# Designing a minibinder for a CsbD-like protein

Our target is a CsbD-like domain-containing protein from Actinomycetaceae.

Target sequence: MANEFVDKIKEGATEAFDRAKEFGQKAADKAGQLGDAAKEKFEDIKDELTDKDHGDKAEEKASEAGDKAKDAGEKVKDAASDAGDAAKEKFEDIKENLSDNN

Starting minibinder: SLSPRQREGIRLLSSIQRELGEKMRNVKEAADRYISAGENLENASGGSAIEFYLEEKERAIDDIIEALREYKETVDEKKDEFLRWANQ

Computed backbone of the complex, before any changes:
């Protein structure tokens, strides 16, 4: 095969993998932030649960934590879907190039 | 028809695509569990339910983090595998 063809395939593949890696790094950063925040709230809510006079506060904090978890989880799920679709398109392009250049 | 080299490359890319897709599906499944824990926590009444779903929420976020770690490792491994093939 011509060097230009091989170089094109390598370039396309590198771009696809780098994009997939970039998503993984961004998603991991967001998930870590969620995990750190969740640990702090978990301890606060457990303390409120052990206080006999503060059960209503524990429920209020738990409801807020639940709402934030739903929002954050949807964002992670959407980002994963977007990244998967983008990577799939790049890999399909590379396969097509391999098929078309005899 | 395609050459043996072309068929090998297409087969390798298809396998890589399936493996990355599976790892991404694991991320989405863990995110679904996190969302479900959040819904249940939002509607929980009483300390036992709240504590149960707080634990489920923490477990699910840990699962998301682990799934993302596995995805990142798979991306690196598959990049190396494909480039080794391309350099033959």
């Amino acid at each position: 095969m011509a060097n230009e063809f091989v170089d094109k395939i390598k370039e396309g593949a590198t771009e696809a993998f780098d994009r997939a890696k970039e998503f993984g790094q961004k998603a991991a950063d967001k998930a870590g932030q969620l995990g750190d925040a969740a640990k702090e709230k978990f301890e606060d809510i457990k303390d409120e649960l052990t206080d006999k006079d503060h059960g209503d506060k524990a429920e209020e904090k738990a409801s807020e934590a639940g709402d934030k978890a739903k929002d954050a989880g949807e964002k992670v799920k959407d980002a994963a879907s977007d990244a998967g679709d983008a990577a799939k398109e790049k890999f399909e392009d590379i396969k097509e190039n391999l098929s078309d250049n005899n | 028809s395609l050459s043996p080299r072309q068929r090998e490359g297409i087969r390798l890319l298809s396998s890589i695509q399936r493996e990355l897709g599976e790892k991404m599906r694991n991320v989405k499944e863990a995110a679904d569990r996190y969302i479900s824990a959040g819904e249940n926590l939002e509607n929980a009444s009483g300390g036992s339910a709240i504590e149960f779903y707080l634990e489920e929420k923490e477990r699910a976020i840990d699962d998301i983090i682990e799934a993302l770690r596995e995805y990142k490792e798979t991306v690196d491994e598959k990049k190396d595998e494909f480039l080794r093939w391309a350099n033959q």

Every structure and outcome here is a computed prediction, untested by experiment.

## The middle of the binder's first helix

We begin with K28I, which gives a better predicted binder. The binder's lysine rests against target A80, and isoleucine keeps that contact while adding target K77. A branched hydrocarbon plausibly suits the stem of K77 better than another positive charge does. Although binder E51 loses its salt bridge to target K46, this mutant becomes the current lead.

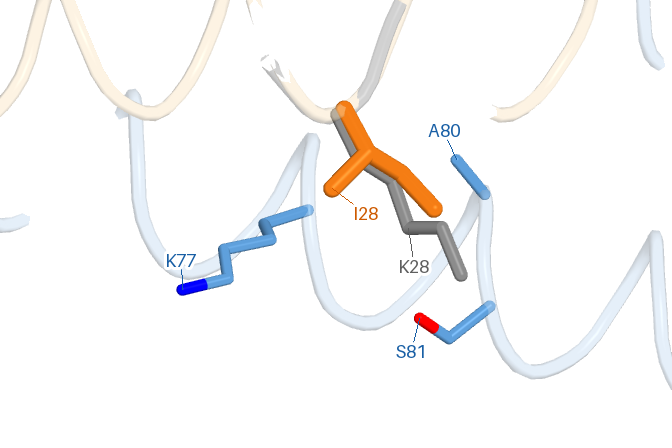
Binder K28I, with the old side chain gray, the new one orange, and target K77, A80 and S81 blue. Throughout, dashed lines are the polar contacts of just the one model drawn; the discussion ignores those that don't recur across predictions.

## The turn between the helices and the N-terminal region

Next come Q6G, E42I and I50F, together strongly disfavored by the calculation. Near the binder's N-terminus, glycine gives up a hydrogen bond to the backbone of target L98. Before the turn, I42 meets target S63 and G66 but forfeits the salt bridge to K70. After it, F50 trades target E59 for I45. The lost polar links may matter, but we cannot separate the mutations.

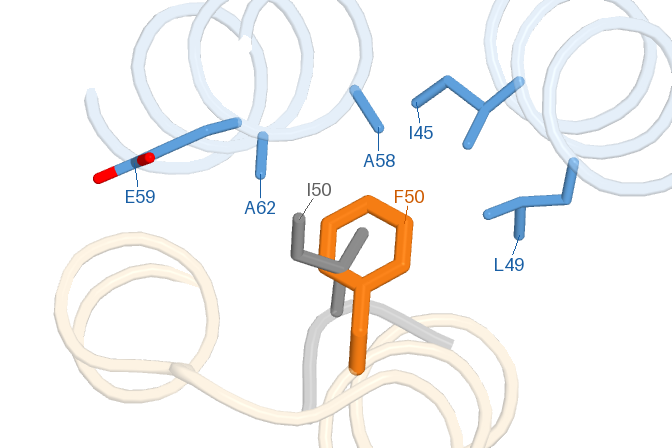
Binder I50F among target I45, L49, E59 and A62.

With R5F, S14N and L54I, the predicted effect is neutral. In the first helix, F5 finds target V6 where arginine had no steady partner, and N14 preserves the hydrogen bond to target K95. In the second, I54 touches target F42 and I45 just as leucine did. We keep the current lead.

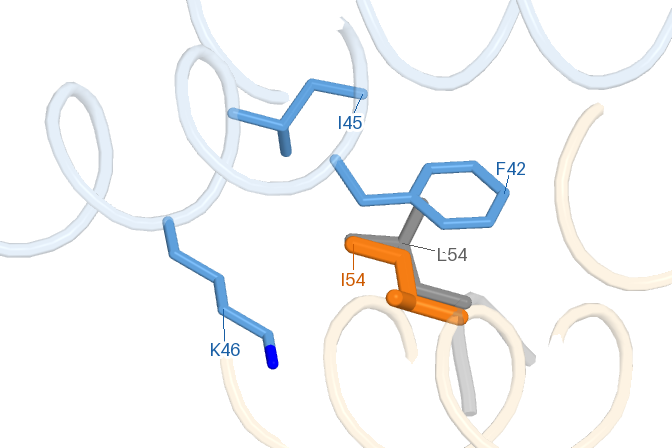
Binder L54I beside target F42, I45 and K46.

Combining G9F, K57F and E58D makes a much poorer predicted binder. F9 reaches target F5, I9 and I94, and F57, in the second helix, adds target A38 and F42. However, the shorter D58 loses a hydrogen bond to the backbone of target K39, and binder Q6 and S14 lose theirs to target L98 and K95. Perhaps the new rings push polar partners apart.

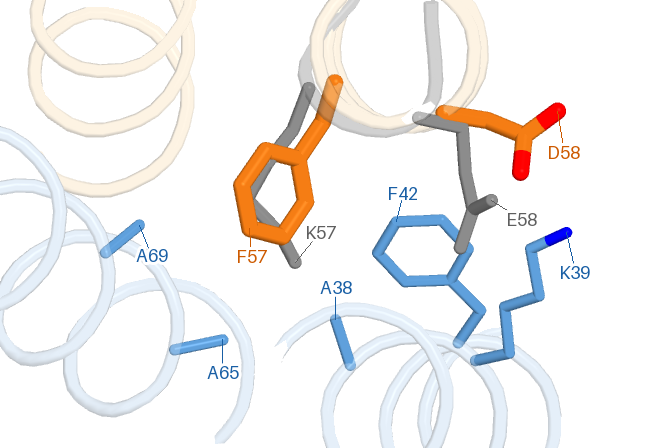
Binder K57F and E58D with target A38, K39, F42 and A69.

## Along the first helix

V27L alone is neither favored nor disfavored by the calculation. Valine only grazes target V76 and A80, whereas the longer leucine settles against target F23 and A80. Meanwhile binder L20 loses target F91, so the gain may be offset.

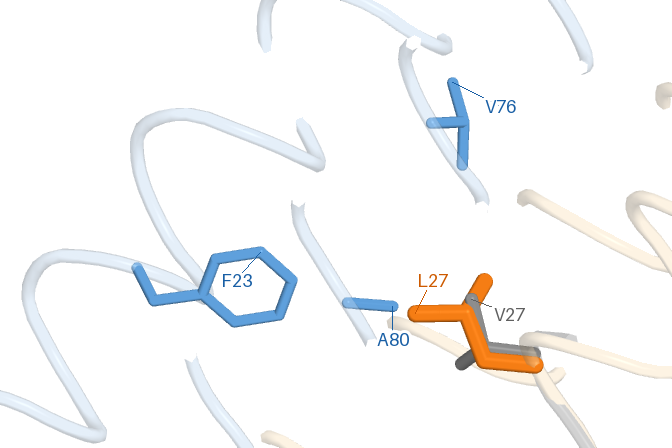
Binder V27L near target F23, V76 and A80.

The mutant with L2Q, I16V and G38W is a comparable predicted binder to the current lead. Q2, in the opening loop, turns a contact with target S99 into a hydrogen bond, and V16 retains target F17 and F91. Tryptophan covers target G66, A69 and K70, which glycine hardly reached, but nearby binder L41 loses target A62 and A65.

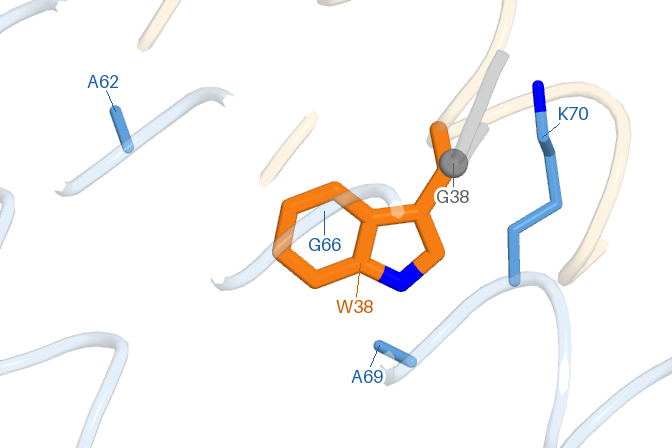
Binder G38W with target G66, A69 and K70.

For G9A, Q17S and K79V, the prediction hardly moves. Like glycine, A9 only brushes the target. S17 stays against target F91 but drops the hydrogen bonds to E92 and K95, while V79, late in the second helix, keeps target F17 without the salt bridge to D18. Those polar links appear dispensable in this combination. The current lead still carries only K28I.

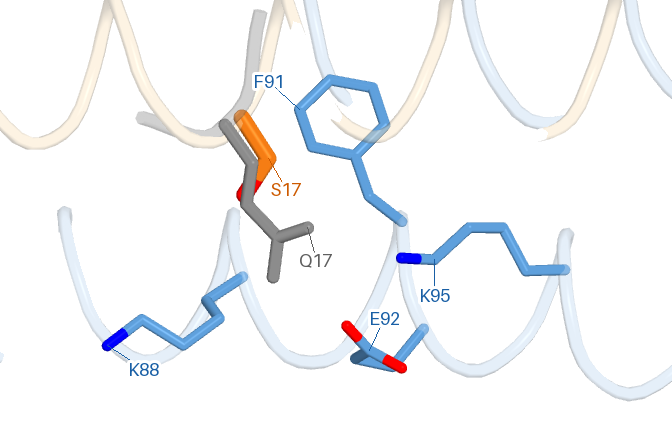
Binder Q17S near target F91, E92 and K95.

## The second helix and the end of the first

Now take E42R, Y71F and V75L: the predicted effect is strongly negative. R42 replaces a like-charge encounter with target D67 by a salt bridge, giving up its own bridge to target K70. L75 keeps valine's partners. Without the tyrosine hydroxyl, F71 loses the hydrogen bond to the backbone of target A20 and most of its packing. That makes Y71F a plausible culprit, though it is never tested alone.

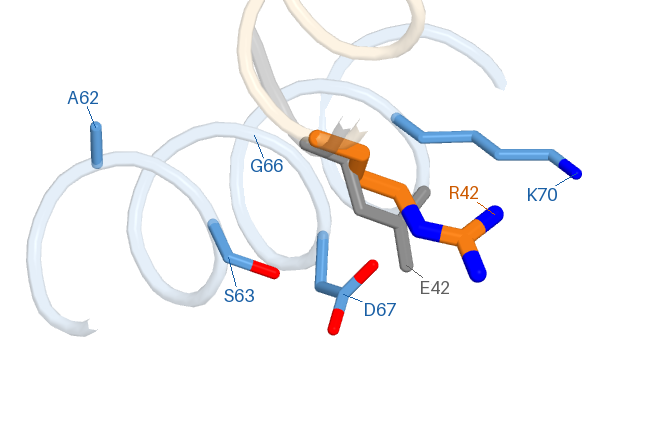
Binder E42R with target S63, G66, D67 and K70.

Pairing K72F with K79R is disfavored by the calculation. Binder K72 touches only target G24, while the ring spreads across K21, G24, Q25 and A28. R79 keeps target F17, but loses the salt bridge to D18 and sits near the positive K21. Repulsion there could outweigh the added packing.

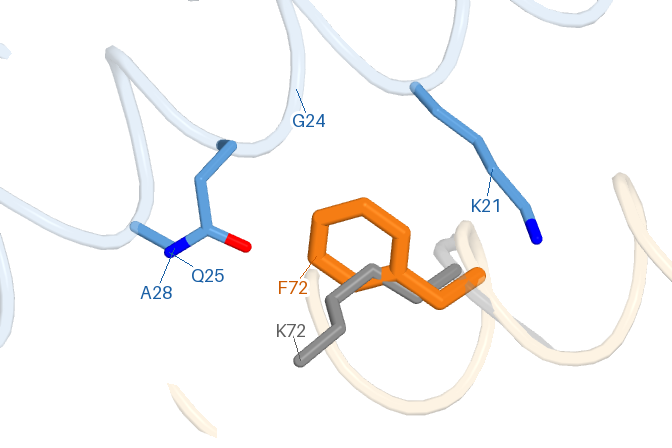
Binder K72F beside target K21, G24, Q25 and A28.

G38A with K57M leaves predicted binding essentially unchanged. Alanine's methyl group closes the gap to target G66, A69 and K70, and methionine shifts binder position 57 from target A69 to F42. Farther away, binder L13 and I16 lose target F91. The current lead stands.

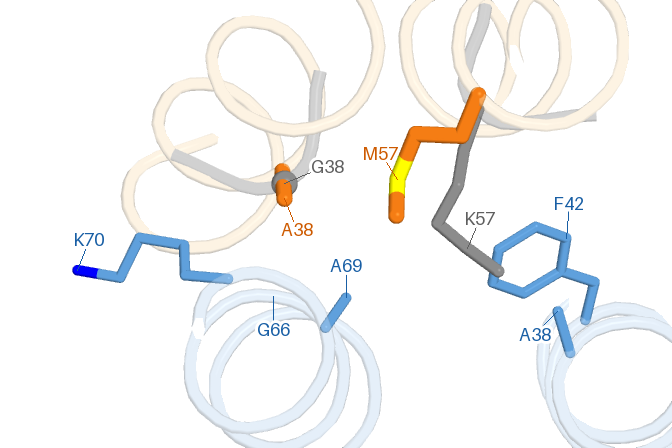
Binder G38A and K57M with target F42, G66, A69 and K70.

## Near the binder's two ends

R5F together with K78G is favored by the calculation. F5 again gains target V6, while glycine, late in the second helix, surrenders most of lysine's contact with target F17. Binder I10 also picks up target K95, and binder L83 meets target K10. Since R5F earlier belonged to a neutral mutant, we cannot simply credit the ring. Both mutations join the current lead.

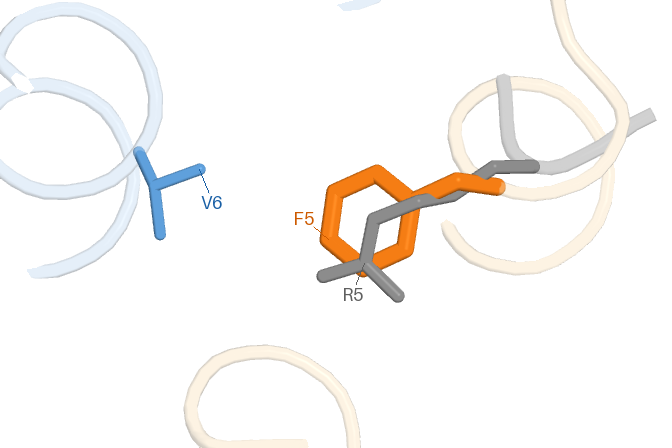
Binder R5F next to target V6.

## The central faces of both helices

The single mutation I35N yields a far poorer predicted binder. In the first helix, isoleucine lies against target G73 and E74. Asparagine still touches G73 and even hydrogen-bonds to E74, but binder I28 loses target A80. Glycine leaves a shallow patch on a helix, and the likely lesson is that this one prefers a nonpolar cover to an amide.

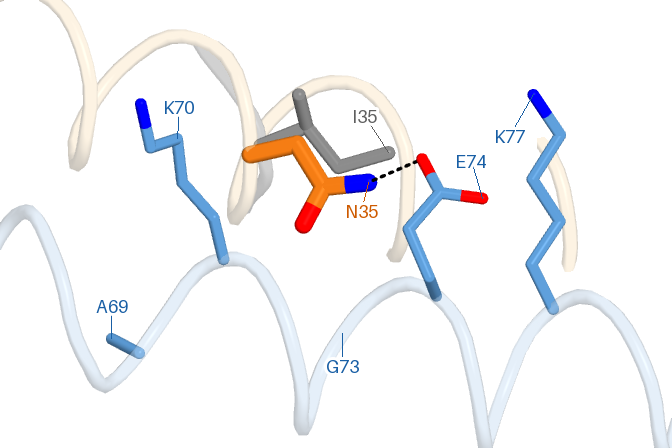
Binder I35N with target K70, G73, E74 and K77.

For E55D, K72F and K79R, all in the second helix, the predicted effect is negative. D55 exchanges contact with target F42 for a salt bridge to K46. F72 again broadens its footprint around target G24, and R79 again leaves target D18 and approaches K21. The new bridge does not rescue that pair, and we keep the current lead.

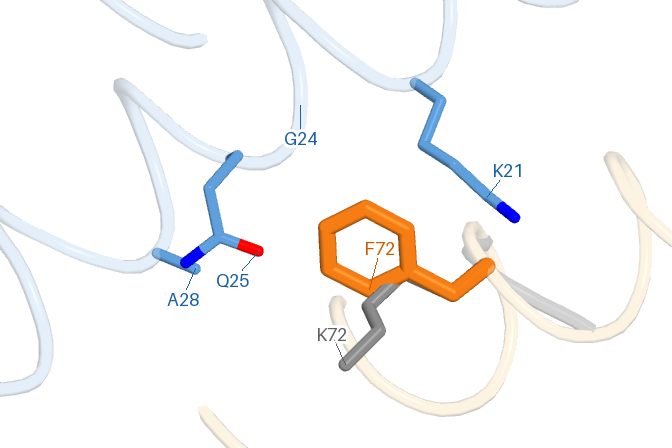
Target K21, G24, Q25 and A28 around binder K72F.

## Facing the target's C-terminus

L2I has a neutral predicted effect. Either isomer in the binder's opening loop leans on target S99, suggesting that branching matters little here.

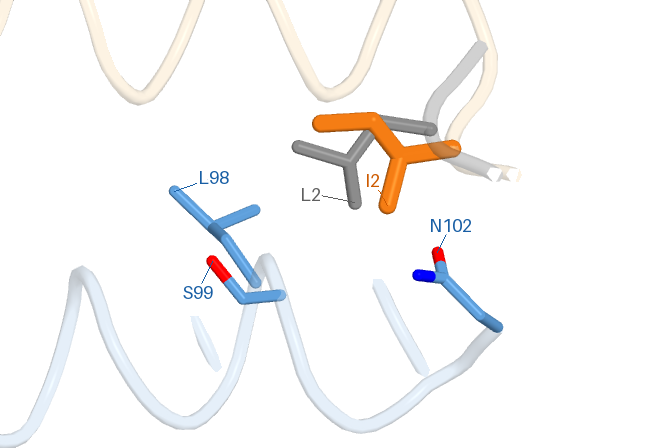
Binder L2I near target L98, S99 and N102.

Q6N is about equally favored by the calculation, compared with the current lead. The shorter amide keeps the hydrogen bond to the backbone of target L98, nestles against that residue and adds a bond to target N101. The extra contacts bring no evident benefit, so glutamine stays.

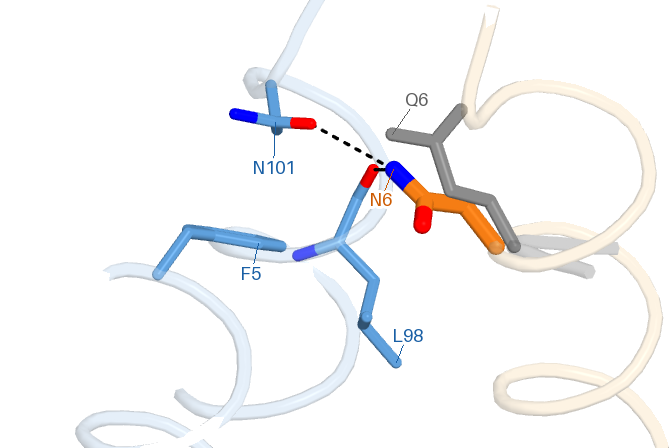
Binder Q6N with target F5, L98 and N101.

## Around target G24, F42 and G66

Bringing together G38A, K57M and K72F gives a better predicted binder, and all three enter the current lead. Binder A38 fills in against target G66, A69 and K70, M57 moves from target A69 to F42, and F72 adds target K21 and A28 to lysine's G24 and Q25.

The first two mutations were neutral on an earlier lead, which suggests that F72 helps, at least in this company. Both poorer mutants containing F72 also carried K79R, pointing to arginine as their liability. The backgrounds differ, so these remain inferences.

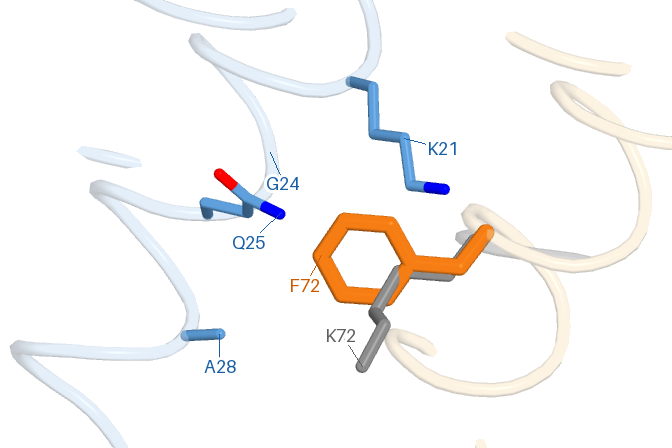
Binder K72F shown with target K21, G24, Q25 and A28.

## The whole interface

That mutant is the best design overall, carrying R5F, K28I, G38A, K57M, K72F and K78G. It is a far better predicted binder than the starting design, and its interface is modelled with confidence.

Final sequence: SLSPFQREGIRLLSSIQRELGEKMRNVIEAADRYISAAENLENASGGSAIEFYLEEMERAIDDIIEALREYFETVDEGKDEFLRWANQ

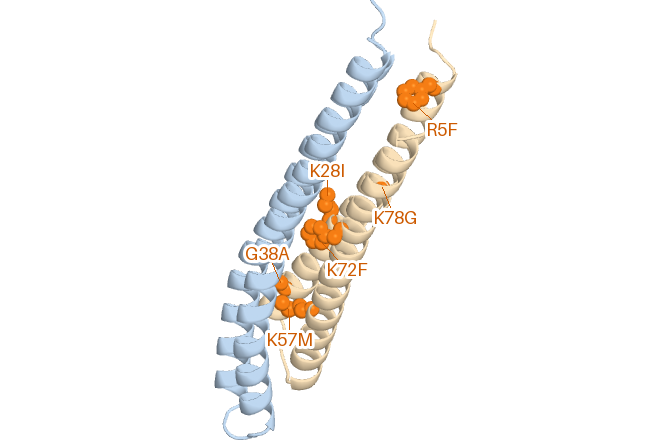
The final complex, with the target pale blue, the binder pale orange and side chains that differ from the start as orange spheres.

So what does this target want? The predictions favor nonpolar side chains over the glycine- and alanine-rich faces of its helices. The clearest evidence is for binder I28, against target K77 and A80, and binder I35, against target G73 and E74. Binder F72 over target G24, a small A38 by target G66, M57 on target F42 and F5 on target V6 are supported only in combinations.

Around this packing, the favored designs retain polar links: binder Y71 to the backbone of target A20, an amide at binder position 6 to the backbone of target L98, binder E42 to target K70, and binder K79 to target D18, although valine is tolerated at 79 in one combination.

The predictions argue against asparagine at binder position 35 and, less directly, against arginine at 79, removing the hydroxyl at 71, replacing E42, or combining rings at 9 and 57 with a shortened acid at 58. Added contacts alone are no guarantee of better predicted binding, so each should be weighed against what the rest of the interface gives up.